Researcher: The target is a DUF2262 domain-containing protein from Ruminococcus.

Target sequence: MFEYDESSELWIADLDNVIITCDELRDGYEEQALKIAENYASRLDEITDFLIKNGISDAFGEMTADELKDSLGVPQINIGNRTVSYTDHALDDSHIISFEYADSDLGSFMYLSIDG

Starting binder: SRPVEVNLTLAPGLRADVEVDVDVDGDDVTIDIRIDYRGETYNARIEVRLAGKRRQFVEKRVGPLNVLVLVIDDGEEIDVVIAIRPARDRDRDR

The two are predicted to dock like this:
């Protein structure tokens, strides 16, 4: 499922609802990627709560959790460094929304960064 | 040819000297980055092909750092957003 992209030097798996990347393939990564894709809808509720609590509204204005959820688009998730990036969101045209997670199943979020 | 604007952000507390050079050739955007960090020099080339898309995102490990690049073609100029942070390799070093 992972295909190597020469220009970014990343292995990439496009699973439709998420794009999974890693710098090096390791045993278990395909299973981990499928599990993340399978669970993403429920994790998205936790992600939106995290973003709201950590100041997303200061950057983009007040919105409901449902409005934020609908605006994020498809994330890119690097499972090697456990980073989630939203770069094709509908909030604006100029910012990267990124954060880290501690649990291999996409949980325990930290270090929200909005760069642009 | 087309105007290019670069927006560079370093993670809070990250001390580095960064030089960025951007070359645009049609849909091909080449970003050359030189990072002086903790007494070491790191050089990276990030090649982004827009392929008719308005935005393209690339992440690349550069030594002990992770570099995020978003290239945006707004029709008038090319904007390059670069964010640099420490690489936190939770699975790679185990």
């Amino acid at each position: 499922m992972f295909e190597y992209d020469e220009s970014s030097e990343l292995w990439i798996a496009d699973l439709d609802n998420v794009i999974i990347t890693c710098d090096e393939l390791r045993d278990g990564y395909e299973e981990q990627a499928l599990k993340i894709a399978e669970n993403y809808a429920s994790r998205l509720d936790e992600i939106t709560d995290f973003l709201i609590k950590n100041g997303i509204s200061d950057a983009f204005g007040e919105m409901t959790a449902d409005e934020l959820k609908d605006s994020l688009g498809v994330p890119q998730i690097n499972i090697g460094n456990r980073t989630v990036s939203y770069t094709d969101h509908a909030l604006d045209d100029s910012h990267i929304i990124s954060f880290e997670y501690a649990d291999s199943d996409l949980g325990s979020f930290m270090y929200l960064s909005i760069d642009g | 040819s087309r105007p290019v604007e670069v927006n560079l952000t370093l993670a809070p507390g990250l001390r580095a000297d960064v030089e960025v050079d951007v070359d645009v050739d049609g849909d091909d955007v080449t970003i050359d980055i030189r990072i002086d960090y903790r007494g070491e020099t790191y050089n990276a080339r990030i090649e982004v092909r827009l392929a008719g898309k308005r935005r393209q995102f690339v992440e690349k490990r550069v030594g002990p750092l992770n570099v995020l690049v978003l290239v945006i073609d707004d029709g008038e100029e090319i904007d390059v957003v670069i964010a640099i942070r420490p690489a936190r390799d939770r699975d790679r070093d185990r």

Modeller: All structures and changes in binding discussed here are computed predictions, unconfirmed by measurement.

Researcher: With the starting binder as the reference, what happens with P3R, in a loop, together with L70D, in strand 6?

Modeller: The variant comes out far behind in the prediction and has no reliable placement on the target. Binder P3 has no steady target contact, whereas L70 rests against target I96. Putting a charge against that hydrophobic side chain is the likelier problem, though the two mutations are not separated.

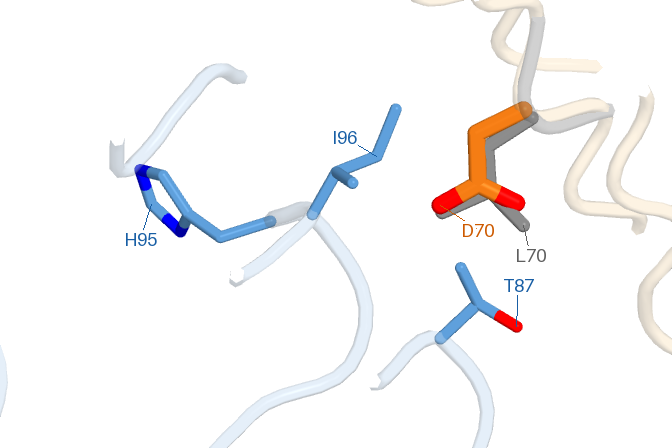
L70D laid onto the reference pose, with the old side chain gray, the new one orange, and target T87, H95 and I96 blue. Each close-up shows one of several predicted models, with close polar atoms joined by dashes; the discussion ignores those that don't recur across predictions.

Researcher: What about F57H, in strand 5?

Modeller: The predicted effect is strongly negative. Binder F57 lies across target Q76, S85, T87 and I96, and with histidine the binding mode becomes uncertain. Histidine keeps a flat ring but is smaller and more polar, so it probably covers this patch poorly.

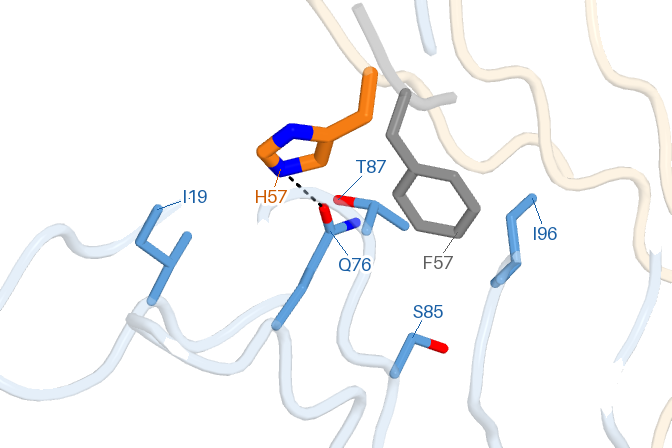
F57H with target I19, Q76, S85, T87 and I96.

Researcher: And R90Y, in the binder's C-terminal loop?

Modeller: It comes out far ahead in the prediction and becomes the reference. The arginine forms a salt bridge with target E100 but lies against target R82, another positive residue. Tyrosine hydrogen-bonds to E100, contacts target N81, R82 and M110, and makes a backbone-to-backbone hydrogen bond with target G80. Broader packing without the like charge plausibly explains the gain.

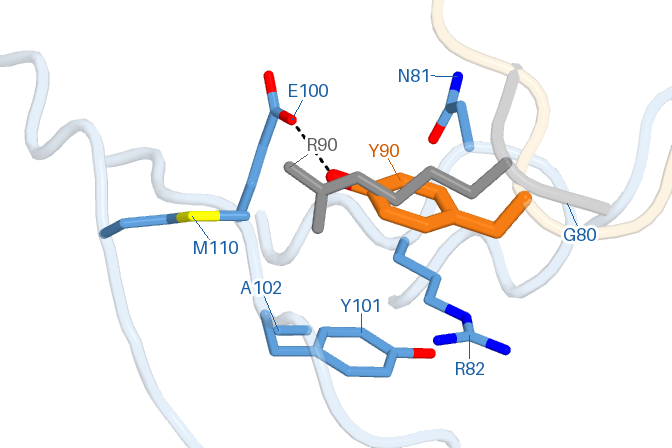
R90Y among target G80, N81, R82, E100 and M110.

Researcher: How does F57L fare on that background?

Modeller: It falls far behind in the prediction, with no dependable pose. Leucine is hydrophobic, but that appears insufficient to replace the phenyl ring spanning target Q76, S85, T87 and I96.

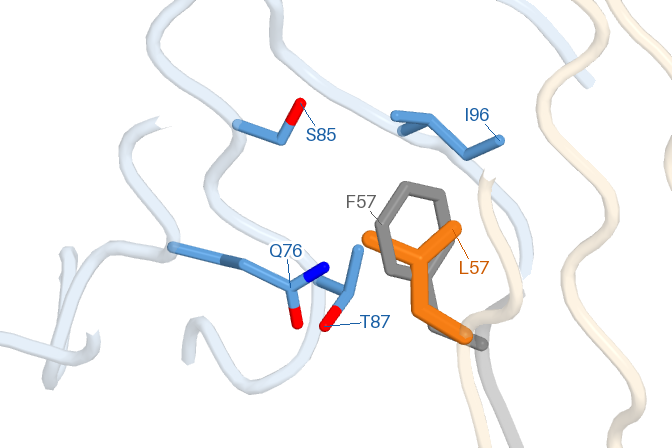
F57L beside target Q76, S85, T87 and I96.

Researcher: What does K60E do, further along strand 5?

Modeller: Its predicted effect is large and negative, and the complex is no longer well defined. Binder K60 only grazes target E9 in the reference, although they form a salt bridge in the starting design. A glutamate here may repel E9, so even a light contact can restrict the choice of charge.

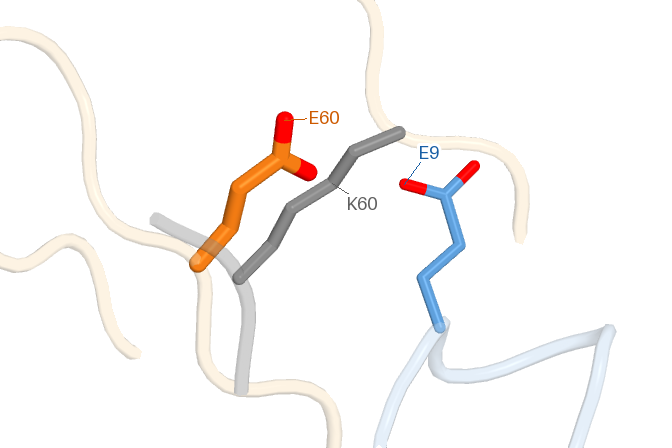
K60E next to target E9.

Researcher: What about F57I?

Modeller: This variant ends up far behind in the prediction and cannot be placed with confidence. Isoleucine branches close to the backbone and offers no flat face to the patch around target S85 and I96. Together with histidine and leucine, it suggests that phenylalanine's size, shape and nonpolar character all matter.

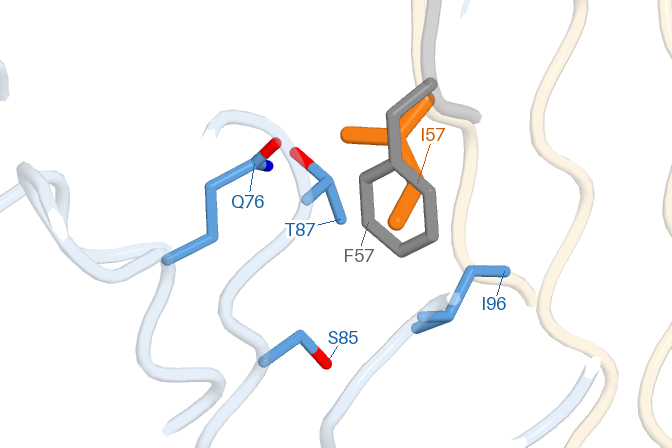
F57I with target Q76, S85, T87 and I96.

Researcher: And R88L, in the C-terminal loop?

Modeller: The prediction is about level, so the reference keeps R88. That arginine leans on target E100 and Y111 and forms a salt bridge with E100, while leucine only brushes them. Elsewhere, some packing against target D115 and G116 disappears, and hydrogen bonds to target S8 and D23 appear. The salt bridge seems dispensable, or its loss is offset.

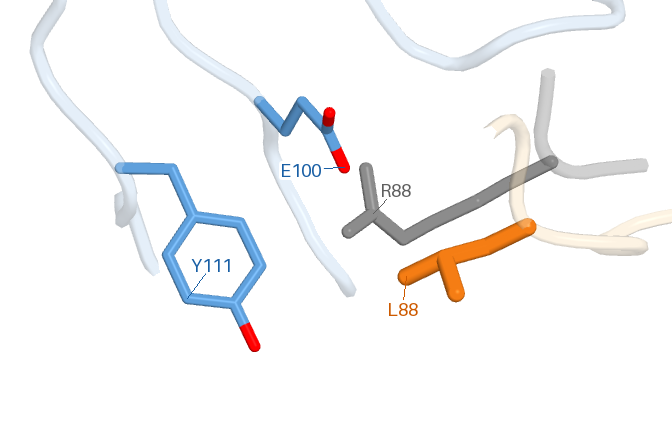
R88L near target E100 and Y111.

Researcher: How does R55H, in strand 5, compare?

Modeller: It comes out behind in the prediction. Binder R55 forms salt bridges with target D88 and D93 and a hydrogen bond to the backbone of target D92. Histidine touches and hydrogen-bonds to D88 alone. A shorter, mostly neutral side chain probably serves this acidic loop less well.

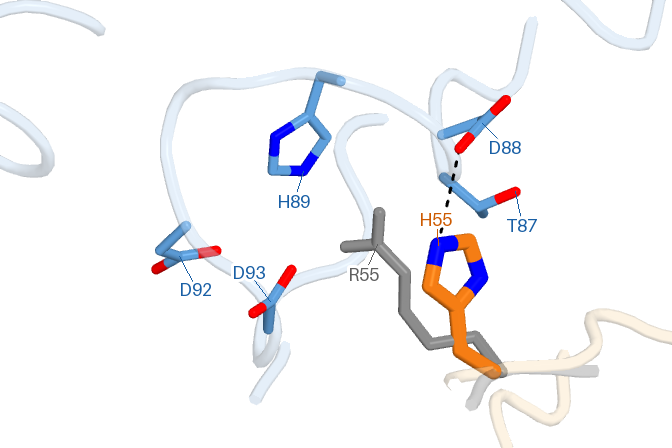
R55H with target T87, D88, H89, D92 and D93.

Researcher: What happens with R88E?

Modeller: The predicted effect is strongly negative, and the pose shifts. Instead of contacting target E100 and Y111, the glutamate forms a salt bridge with target R26, hydrogen-bonds to Y29 and touches G80. Meanwhile, binder F57 loses target S85 and I96, and binder R55 loses its salt bridge to target D93. Since leucine is tolerated here, the likely trouble is the negative charge, which E100 would repel.

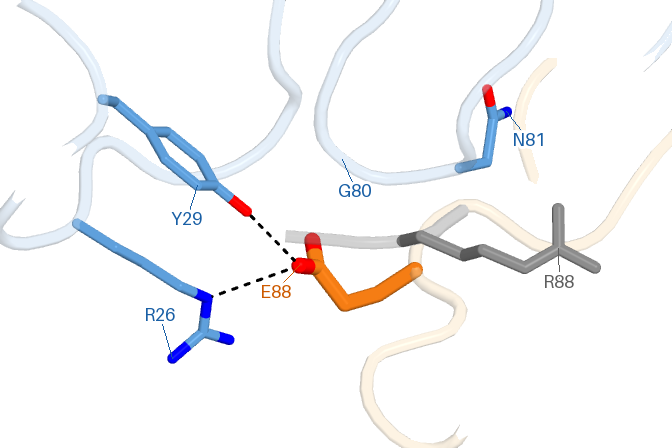
R88E, with the old binder laid onto the new pose, near target R26, Y29, G80 and N81.

Researcher: What about V81N, in the binder's strand 7?

Modeller: It lands far behind in the prediction, without a trustworthy pose. The valine sits against target I96, D115 and G116. Asparagine is similar in size, but its amide needs hydrogen-bond partners that the side chain of I96 cannot supply, which may make it costly to bury.

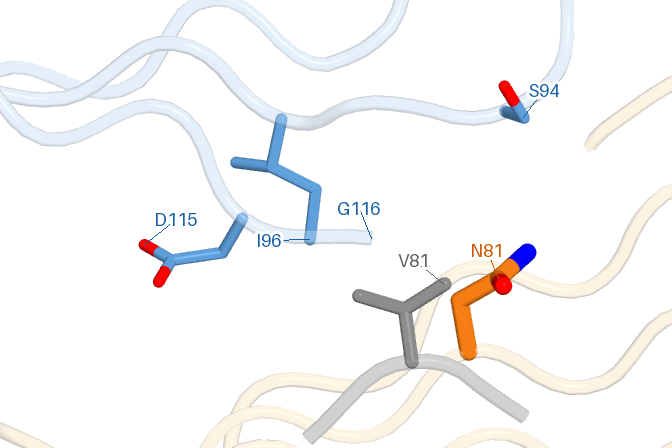
V81N beside target S94, I96, D115 and G116.

Researcher: And A83P, also in strand 7, combined with Y90L?

Modeller: Together they have a large negative predicted effect, leaving the binder's placement unresolved. In the reference, binder A83 touches target D115, and binder Y90 engages target G80, N81, R82, E100 and M110. Proline can disrupt a strand, and leucine lacks tyrosine's ring and hydroxyl. Either or both could be responsible.

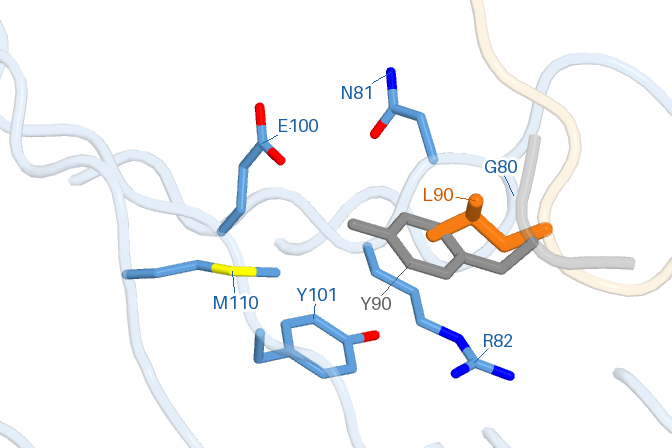
Y90L among target G80, N81, R82, E100 and M110.

Researcher: What does A83Y do alone?

Modeller: It comes out behind in the prediction. Tyrosine keeps alanine's contact with target D115 and adds target S113, but binder R85 loses its salt bridge to D115, and binder T9 loses contact with it too. The larger side chain may cost its neighbours more than it contributes.

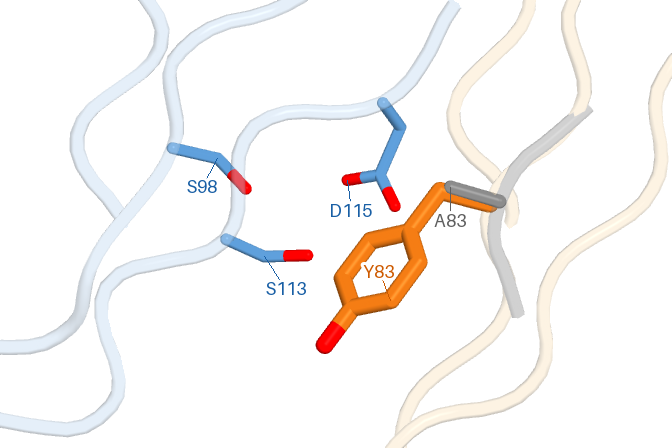
A83Y with target S98, S113 and D115.

Researcher: How about Y90W?

Modeller: The predicted effect is positive, and this variant becomes the reference. Tryptophan rests on target R82 and A102, giving up tyrosine's hydrogen bonds to target G80 and E100 and its packing with N81 and M110. Binder R55 also engages target D93 more closely. A broad indole ring may suit the arginine at target position 82, but the contacts do not fully explain the gain.

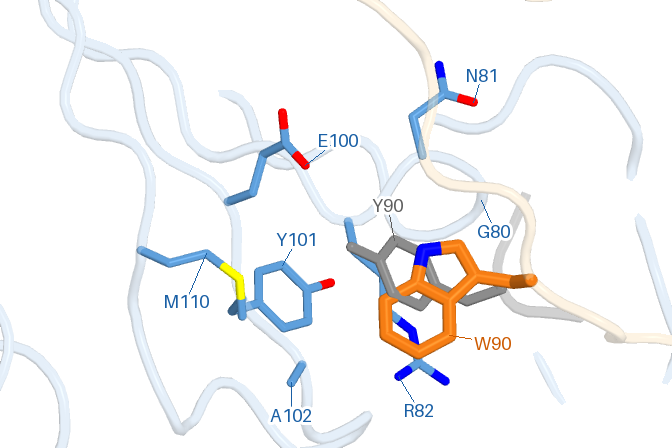
Y90W among target G80, N81, R82, E100, A102 and M110.

Researcher: What happens when F57L is paired with W90R?

Modeller: The pair falls far behind in the prediction, and no convincing complex emerges. It removes one aromatic ring from the patch around target I96 and another from target R82 and A102. This agrees with the single mutations: F57L is unfavorable alone, and arginine at binder position 90 trails tyrosine, which trails tryptophan.

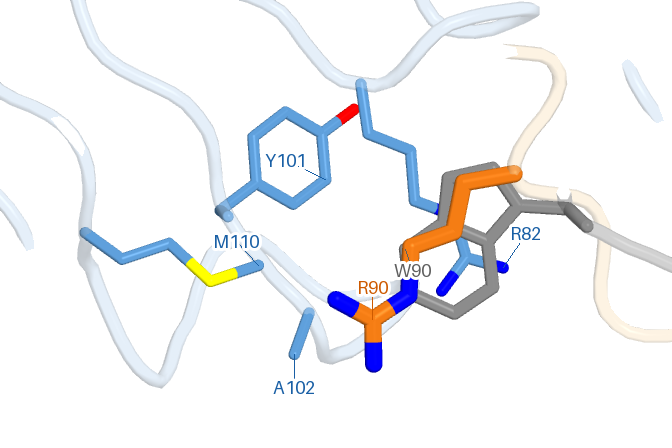
W90R beside target R82, Y101, A102 and M110.

Researcher: And I72K, in strand 6?

Modeller: The predicted effect is strongly negative. Isoleucine contacts target S94, whereas lysine lies against target D93 without forming a salt bridge. Binder R55 loses its hydrogen bond to that aspartate's backbone, and the backbone of binder E59 loses one to target N78. Contacts appear elsewhere, including a salt bridge from binder D89 to target R26, but apparently do not compensate.

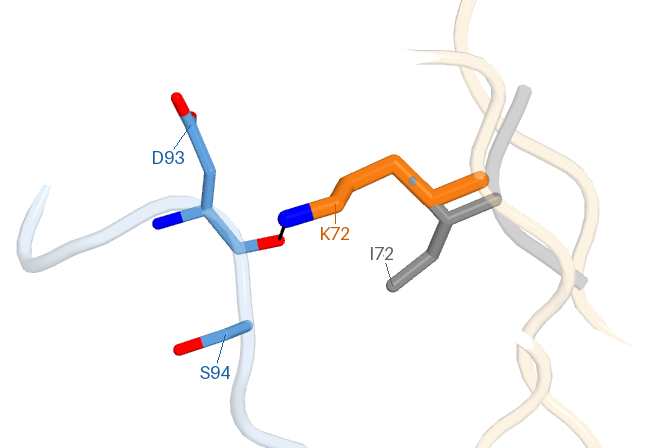
I72K next to target D93 and S94.

Researcher: What about the loop mutation E76R?

Modeller: It comes out behind in the prediction. Neither side chain makes lasting contact with the target. Elsewhere, binder R61 loses a hydrogen bond to target N81, while binder E59 is no longer close to the like charge of target D23. These changes offer no clear explanation.

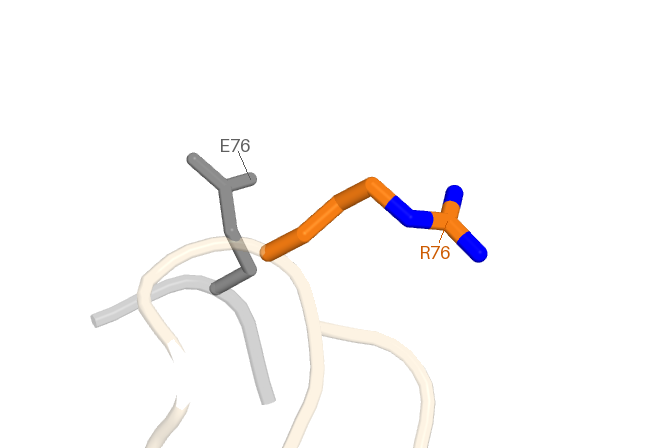
E76R, with no target residue close enough to draw.

Researcher: How do E47R, in strand 4, and R55K fare together?

Modeller: They come out ahead in the prediction, and both enter the reference. Binder E47 contacts target S7, while R47 only skims S7 and S8. Binder K55 keeps the arginine's packing and salt bridge with target D93 and its hydrogen bond to the backbone of target T87, but loses the one to D93's backbone. The added positive charge at position 47 may suit this acidic target, though neither mutation can be credited alone.

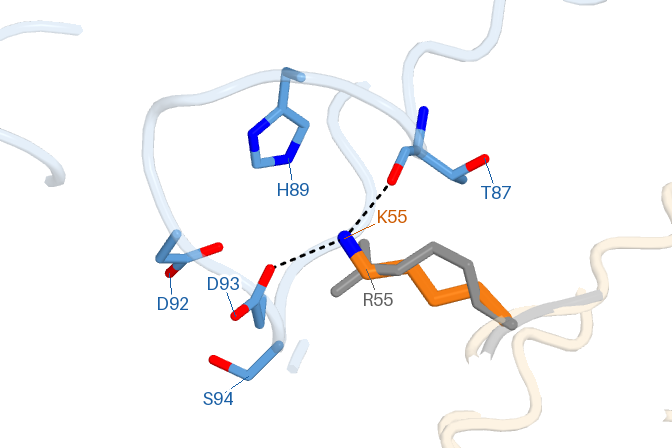
R55K with target T87, H89, D92, D93 and S94.

Researcher: And R47T with F57K?

Modeller: The predicted effect is large and negative, with no credible pose. Binder R47 has only glancing contact with target S7 and S8, whereas F57 covers target Q76, S85, T87 and I96. Given the other replacements at position 57, the flexible, charged lysine is the main suspect, but its effect is not isolated.

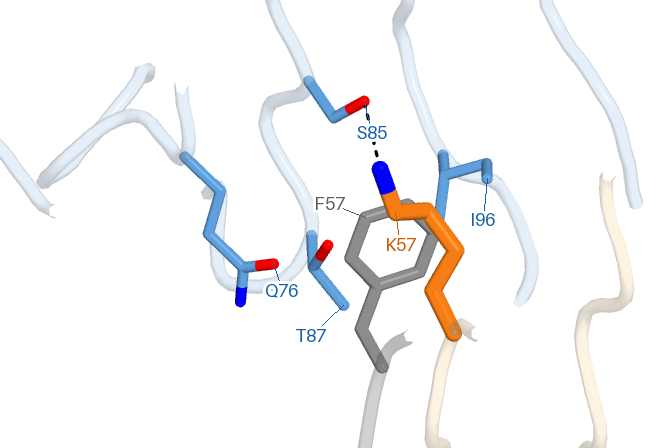
F57K beside target Q76, S85, T87 and I96.

Researcher: What does D93E do, near the binder's C-terminus?

Modeller: The predicted effect is roughly neutral, and the reference stays as it is. Neither residue holds a contact with the target, and the mutation keeps the charge while adding only a methylene group.

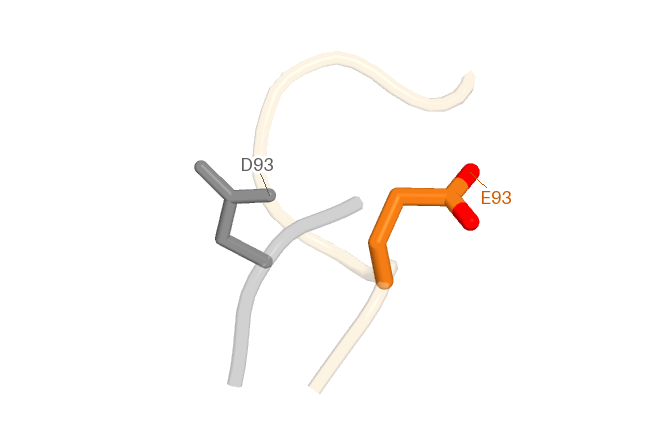
Binder D93E, with no target residue near enough to show.

Researcher: Which design is best overall?

Modeller: The one carrying E47R, R55K and R90W, which comes out far ahead of the start in the prediction and has a confidently modelled interface.

Its sequence: SRPVEVNLTLAPGLRADVEVDVDVDGDDVTIDIRIDYRGETYNARIRVRLAGKRKQFVEKRVGPLNVLVLVIDDGEEIDVVIAIRPARDWDRDR

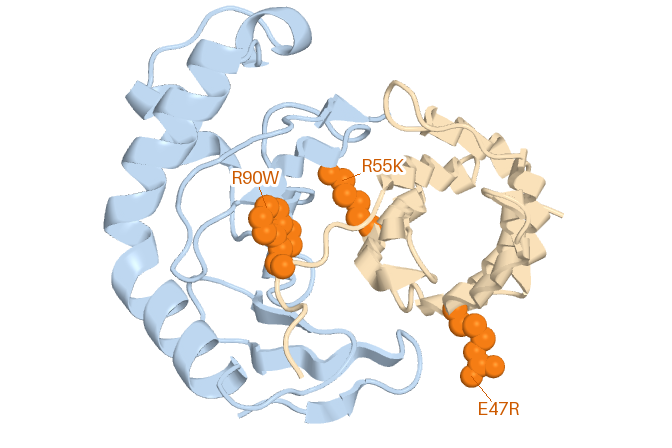
The whole final complex, with the target pale blue, the binder pale orange, and the side chains changed by E47R, R55K and R90W as orange spheres.

Researcher: So what does this target want from a binder?

Modeller: The predictions favor aromatic anchors at binder positions 57 and 90. Phenylalanine at 57 beats every replacement tried. At 90, tryptophan leads tyrosine, with arginine well behind, and in the final model it contacts target N81, R82, Y101, A102 and M110. Nonpolar binder residues L68, L70 and V81 join F57 around target I96, with binder I72 beside target S94, although L68 itself is never varied.

Around that core, the predictions favor a long, positive side chain at binder position 55 for target D93, and lysine over glutamate at 60, near target E9. A small residue at 83 appears to leave binder R85 free to pair with target D115. Binder position 88 accepts arginine or leucine, while R47 is supported only in combination with K55.

They disfavor replacing binder F57, putting polar or charged groups into the nonpolar core, placing glutamate at 60 or 88, and adding bulk at 83. New contacts are no guarantee of better predicted binding, especially when they come at the expense of existing ones.